# A minibinder and its interface with an Aha1-like domain

## The helices and the tail

Let's begin with a binder of 65 residues, built from three helices and a short tail. Its target is an Activator of Hsp90 ATPase homologue 1/2-like C-terminal domain-containing protein from an uncultured bacterium.

The target: MKEFYLFAIIFSMSALSALPGYSQTASQLVHEGMVKAPVNDVWMAMTTKAGLESWMTAHAEIELKIGGVMKTQYDPKGTVDDATAIHNTILSYDPLNMLSFKVSKFPEQFPFPNAIKEMWTVMYFEAKGEKETFVRIVCSGFSANDESVKMREFFQHGNAHTLQELQKRFSEPKK

The starting design: DDDDDDEEDKEDQKAFIAFLEKMIKKSEAEGGNPSDLHQIKSFKKMLEAVKKDPKAVKRYFFWLL

Modelled complex:
Amino acid sequence: MKEFYLFAIIFSMSALSALPGYSQTASQLVHEGMVKAPVNDVWMAMTTKAGLESWMTAHAEIELKIGGVMKTQYDPKGTVDDATAIHNTILSYDPLNMLSFKVSKFPEQFPFPNAIKEMWTVMYFEAKGEKETFVRIVCSGFSANDESVKMREFFQHGNAHTLQELQKRFSEPKK
Amino acid sequence: DDDDDDEEDKEDQKAFIAFLEKMIKKSEAEGGNPSDLHQIKSFKKMLEAVKKDPKAVKRYFFWLL
């Protein structure tokens, strides 16, 4: 009974937390998927220059600390500090478990310059045995105003693509 | 595979063009305030770039990061 009761309580609380879908509604955007790699490999893919450049961006720099900056440039001819680069300031992190960040520099042509200032992202990493990682990407800070609603739709597609590219990075046979 | 990557780029290009056209239509329907005009200008510039080069799509899909 003790073991069974404890399991039932954990299951019930997890189910209750999952059922309130409004955390995944107008105020949040959530993407989830399995990555076929050990959690340390997926963590390094997100938190190192070499990792980010292996699947996501042409040039990256990152200082992994609270208040540090992840800088990304998708044009091979650009730099991480030029007008087309994107910066994310790290809000918090727990190695191998969680990385939280917020856009702090974006290109002038970005369509949602006001809504982006209210948004932040948390990536969760959960080892699923020795060879797989469950990844959950949560964007928060969306509101009901028109700009924010459009931005949410924009990132709904963009974050799905990002997760797919991370999955593809680890789904190919070794060479 | 190189061939698979090229085909995915073209599929991503089609999907992103359709998305951008949808967003322009929404912003035009909501009127002419400065925020909507900025959005239309931004989306049209993206649309022009992506139509010319499928690889430009990656620049905009990853714009969160």

The binder's first helix lies along the target helix bearing Lys150, Glu153 and Phe154. Its second helix meets the target loop around Pro111, its third touches the target's Tyr74, and its tail settles among mostly hydrophobic side chains.

Every structure here is computed rather than measured, as is every verdict on whether binding rises, falls or holds. Each mutant is made from the best design so far and compared with it. The residues being replaced are always the binder's, and their contact partners are the target's.

## Along the first helix

Our first mutant has leucine in place of Asp12, which only grazes His161, and proline in place of Lys22, which forms a salt bridge with Glu153. The pair is predicted to weaken binding. Leu12 now rests against His161, but the salt bridge is gone, and proline probably disturbs the helix.

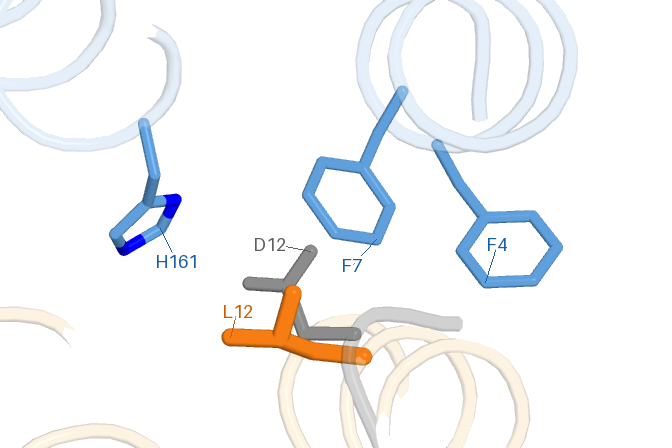
Leucine in place of Asp12 near the target's Phe4, Phe7 and His161, with the old side chain gray, the new one orange and target residues blue. These views use one predicted model apiece and draw its polar contacts as dashes; the text goes by what most predictions agree on, which may be fewer bonds.

Now take arginine in place of Ser27, which hydrogen-bonds to Lys150, and methionine in place of Phe43, which lies against Pro111 and Phe112. Predicted binding weakens sharply. Arg27 brings a positive charge up to Lys150, and Met43 finds no lasting partner. Repulsion, lost packing or both could be responsible.

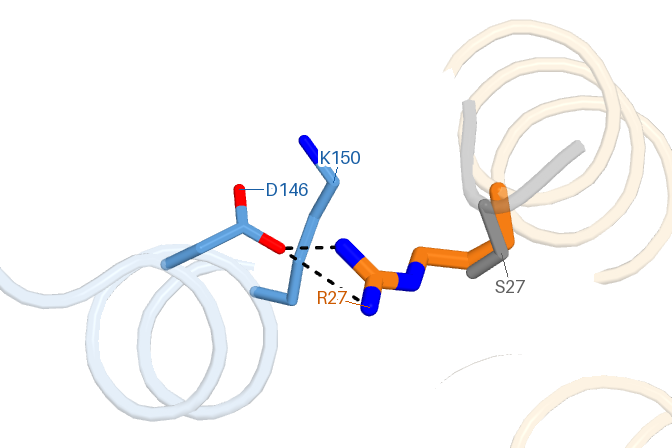
Arginine in place of Ser27, beside the target's Asp146 and Lys150.

What about glutamate in place of Met23, which leans on Lys150, with tyrosine in place of Arg59, which leans on Tyr74? This is predicted to weaken binding greatly. Tyr59 keeps Tyr74 and adds Asp75, while Glu23 lands near Glu153. Those two acids may repel, though we cannot separate the mutations' effects.

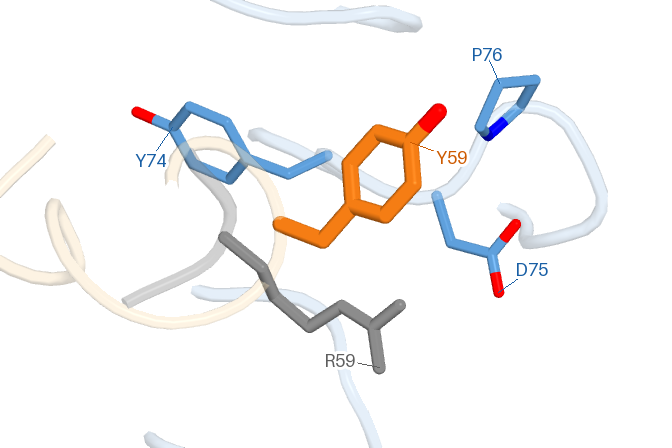
Tyrosine in place of Arg59, with the target's Tyr74, Asp75 and Pro76.

## The tail

Next comes proline in place of Leu64, which touches Met119 and Phe155 and hydrogen-bonds through its backbone to Asn88. Predicted binding holds about steady, so we keep the starting design. Proline preserves all of those contacts, which probably explains the tolerance.

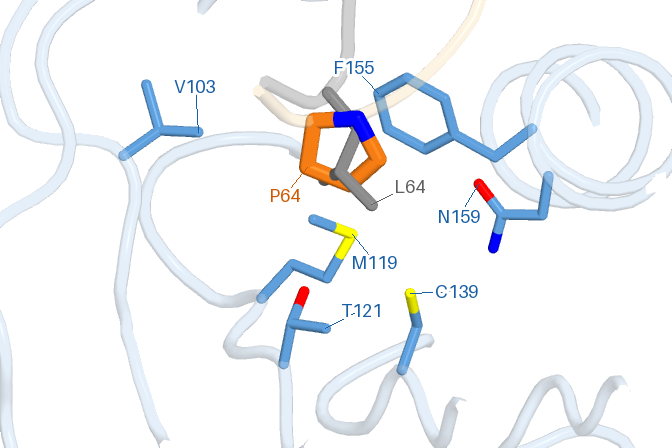
Proline in place of Leu64, among the target's Met119, Cys139 and Phe155.

Consider serine in place of Phe62, whose ring reaches Trp55, Met56, Tyr74, His161, Thr162 and Glu165. The mutation is predicted to leave binding much as it is. Serine retains only Tyr74, while the binder's Lys58 gains a salt bridge to Glu165. That may compensate, or the ring may matter less than its contacts suggest.

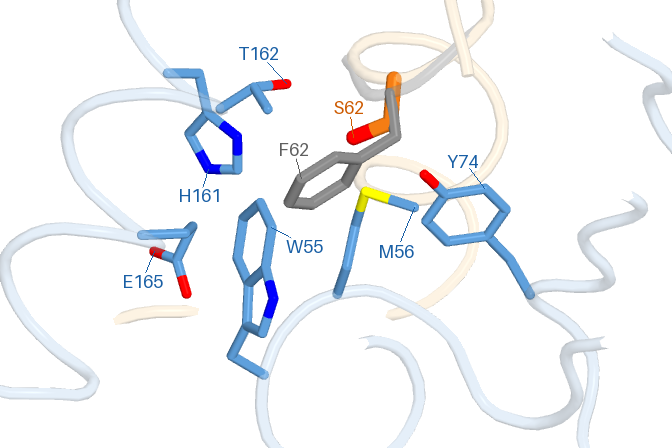
Serine in place of Phe62, with the target's Trp55, Met56, Tyr74 and His161.

Another mutant puts tyrosine in place of that same Phe62, and leucine in place of Trp63, which touches Ile86, Phe154 and the loop around Pro111. Again, predicted binding hardly changes. Tyr62 contacts Tyr74 and His161, and Leu63 merely brushes Phe155. The contacts don't explain why losing so much packing costs so little.

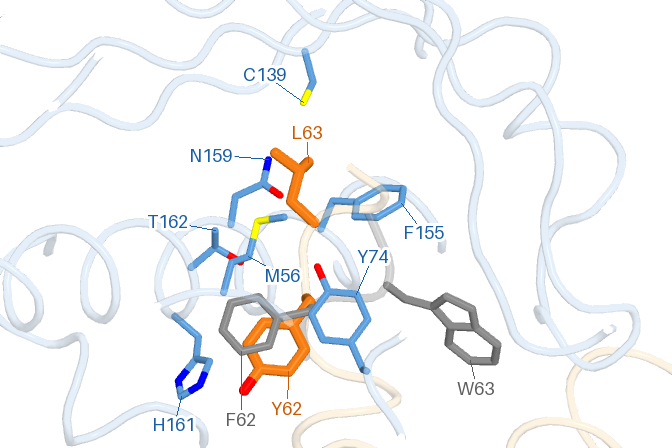
Leucine in place of Trp63 and tyrosine in place of Phe62 near the target's Tyr74, Phe155 and His161, with the old binder laid onto the new pose.

## The Pro111 loop and the Lys150 patch

Still working from the starting design, we have glutamate in place of Gln39, which touches Pro111 and Phe112 and hydrogen-bonds to Lys150. With it comes alanine in place of Pro54, which has no stable partner. Binding is predicted to stay about level. Glu39 forms a salt bridge with Lys150 but also sits near Glu147, so attraction and repulsion may cancel.

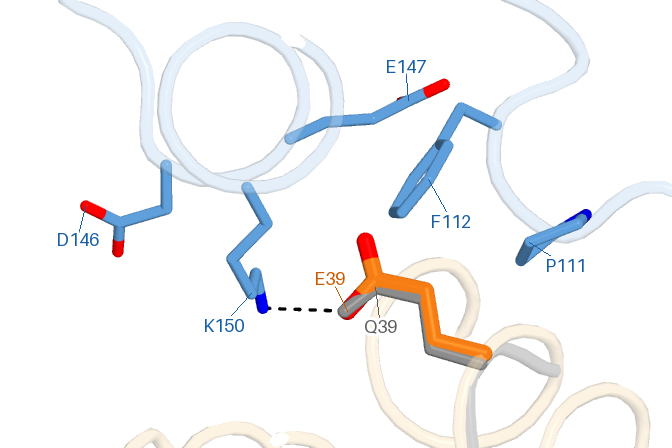
Glutamate in place of Gln39, with the target's Phe112, Glu147 and Lys150.

Next door is methionine in place of His38, which rests on Pro111 and Pro113 and hydrogen-bonds to the backbone of Phe110. This single mutation is predicted to weaken binding. Methionine still touches both prolines but cannot donate that hydrogen bond, the likely cause. The binder's Ser35 also lets go of Glu147, though that happens without penalty in the Pro64 mutant.

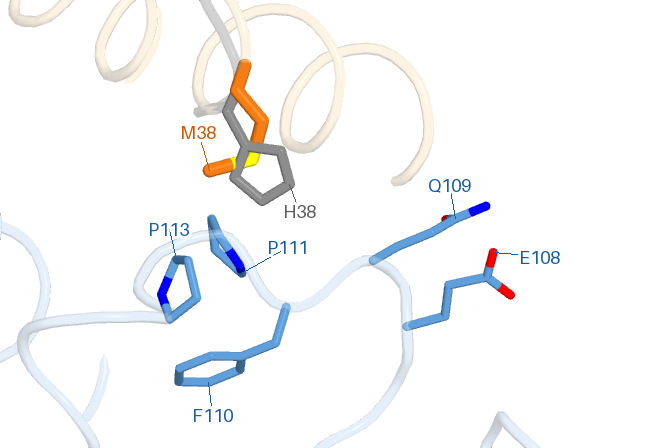
Methionine in place of His38, beside the target's Phe110, Pro111 and Pro113.

Then we try arginine in place of Lys26, a salt-bridge partner of Glu153. The prediction is for essentially unchanged binding. Arginine keeps the bridge and adds packing against Lys150, so either positive side chain seems to serve.

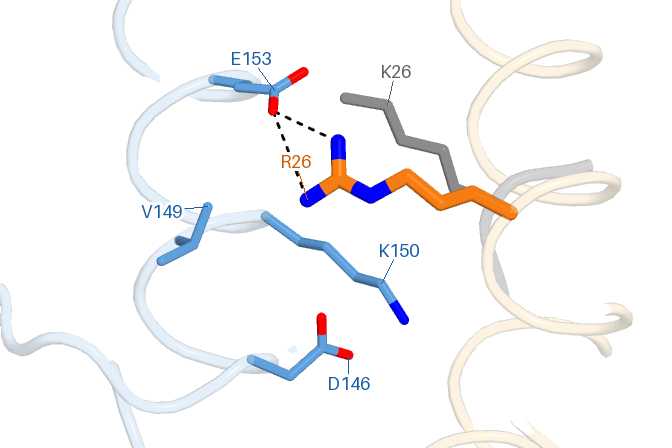
Arginine in place of Lys26, near the target's Lys150 and Glu153.

Suppose we put phenylalanine in place of Met23, against Lys150, and glutamate in place of Arg59, against Tyr74. Together they are predicted to weaken binding substantially. Both contacts survive, and Phe23 also reaches Glu153, which loses its bridge to the binder's Lys26. The ring may crowd that pairing, but both mutants at position 23 also remove Arg59, so its loss could matter too.

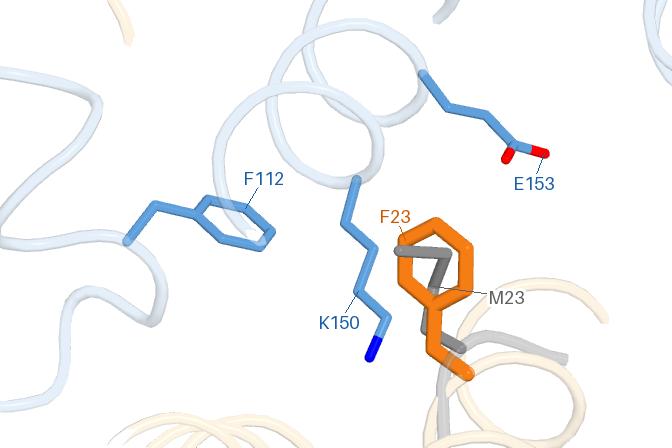
Phenylalanine in place of Met23, with the target's Phe112, Lys150 and Glu153.

Here is methionine in place of Phe16, which touches Phe154, with aspartate in place of Phe43, the partner of Pro111 and Phe112. Predicted binding is far weaker. The model cannot place this binder reliably, so there are no new contacts to read. A charge facing that hydrophobic patch is plausibly costly, as is losing either ring.

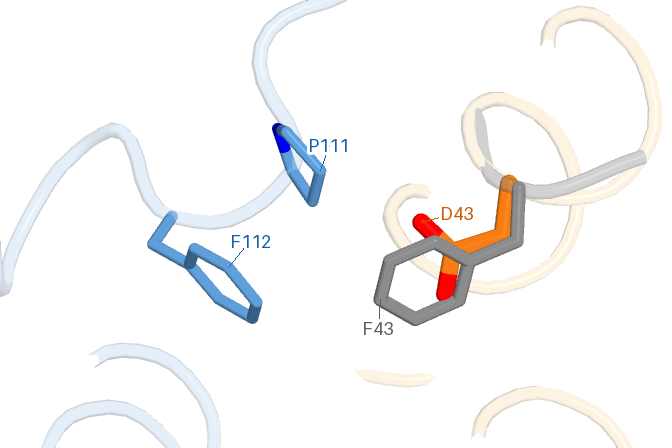
Aspartate in place of Phe43 near the target's Pro111 and Phe112, with the mutant laid onto the earlier design's pose.

## Between His157 and Tyr74

We return to the tail with tryptophan in place of Phe61, which rests on His161. This is predicted to strengthen binding, and the mutant becomes the best design so far. Trp61 lies against His157 and Gly158. Glycine has no side chain, so the broader ring probably fits the space it leaves on the target helix.

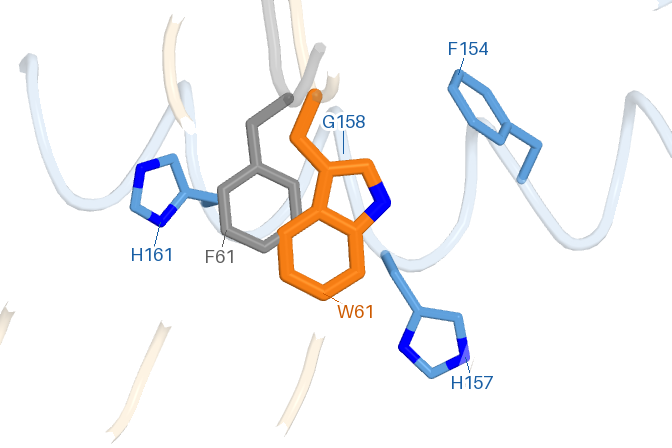
Tryptophan in place of Phe61, with the target's His157, Gly158 and His161.

On that background, take glutamine in place of Trp61, with its His157 and Gly158 contacts, and lysine in place of Phe62, which now touches only Tyr74. Binding is predicted to weaken, so neither is kept. Gln61 hydrogen-bonds to His157 and touches His161, while Lys62 retains Tyr74. A polar contact may be a poor substitute for the broad ring.

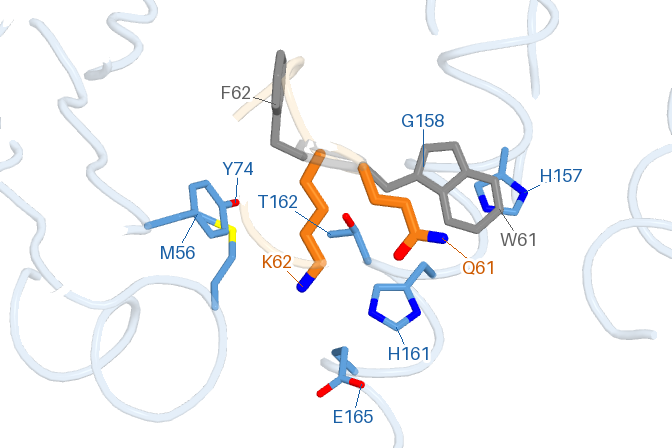
Lysine in place of Phe62 and glutamine in place of Trp61, near the target's Tyr74, His157 and His161.

Now combine lysine in place of Phe62, against Tyr74, with proline in place of Leu64, which in this design touches only Phe155. The combination is predicted to strengthen binding, and both mutations join Trp61 in the best design so far. Lys62 stays on Tyr74. Pro64 contacts Met119, Cys139 and Phe155, its backbone hydrogen-bonds to Asn88, and the binder's Trp63 reaches Phe101. Proline may hold the tail in a favorable shape. Yet alone it makes little difference to the starting design, so the gain may depend on its neighbors.

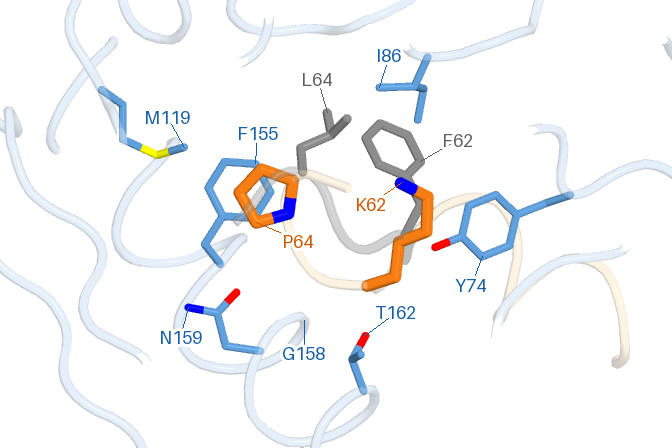
Proline in place of Leu64 and lysine in place of Phe62, with the target's Tyr74, Met119 and Phe155.

## The Asp146 edge and the target's strands

Back on the first helix, we have threonine in place of Glu30, which sits against the similarly charged Asp146. Predicted binding barely shifts, and Glu30 stays. Threonine removes the charge pairing and hydrogen-bonds to Lys150, so the contacts don't explain the lack of gain.

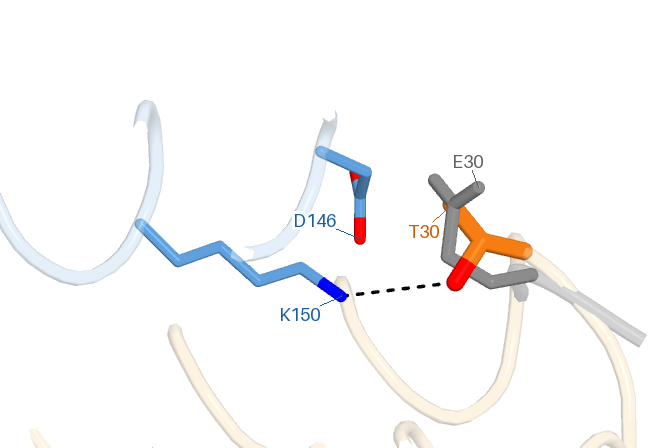
Threonine in place of Glu30, beside the target's Asp146 and Lys150.

Consider serine in place of Gln39, the partner of Pro111, Phe112 and Lys150, with tyrosine in place of Leu65. That leucine nestles among Met56, Met70, Thr72, Asn88 and Phe101, with a backbone hydrogen bond to Thr72. This mutant is predicted to weaken binding severely. Ser39 trades glutamine's contacts for a hydrogen bond to the Pro111 backbone. Tyr65 shifts its backbone bond to Tyr74, and the binder's Trp63 loses the target's Met46, Phe101 and Met123. The bulkier tyrosine may displace the tail, though the shorter serine could also contribute.

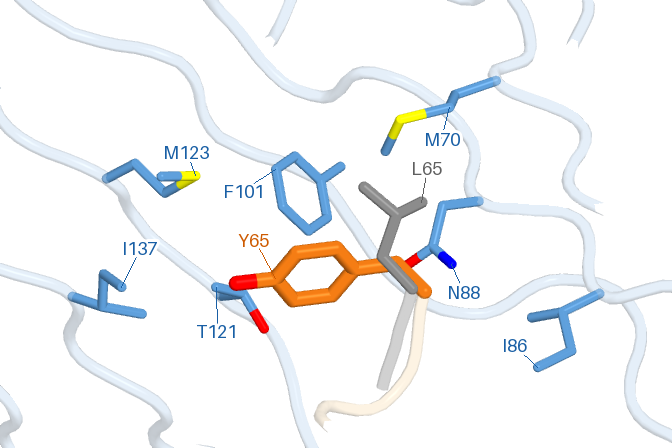
Tyrosine in place of Leu65, among the target's Met70, Asn88, Phe101 and Thr121.

## The whole interface

The best design overall has tryptophan in place of Phe61, lysine in place of Phe62 and proline in place of Leu64. It is predicted to bind far more strongly than the starting design, and its interface is modelled with confidence.

Its sequence: DDDDDDEEDKEDQKAFIAFLEKMIKKSEAEGGNPSDLHQIKSFKKMLEAVKKDPKAVKRYWKWPL

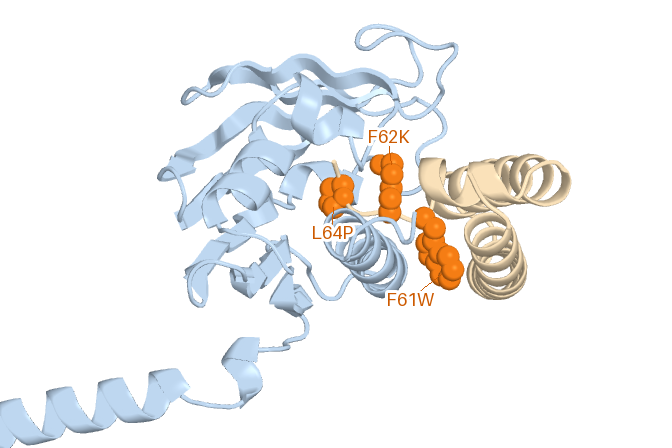
The final complex, with the target pale blue, the binder pale orange and the side chains that differ from the start as orange spheres.

So what does this target want? In the binder's tail, the predictions favor tryptophan at 61 against the target helix, together with lysine at 62 and proline at 64. Position 62 need not be aromatic. Trp63 and Leu65 end up among hydrophobic residues of the target's strands, although neither is tested alone, and the starting design tolerates leucine at 63.

On the binder's helices, the predictions favor keeping histidine at 38 for its hydrogen bond to the target backbone. Paired mutations suggest, less firmly, keeping aromatic rings at 16 and 43, methionine at 23, arginine at 59, a side chain of glutamine's length at 39, and positive charges at 22 and 26 facing the target's Glu153. With the same caution, they argue against proline within the first helix, a bulky ring at 65, an acid facing the target's Pro111 and Phe112, and new like charges beside its Lys150 or Glu153.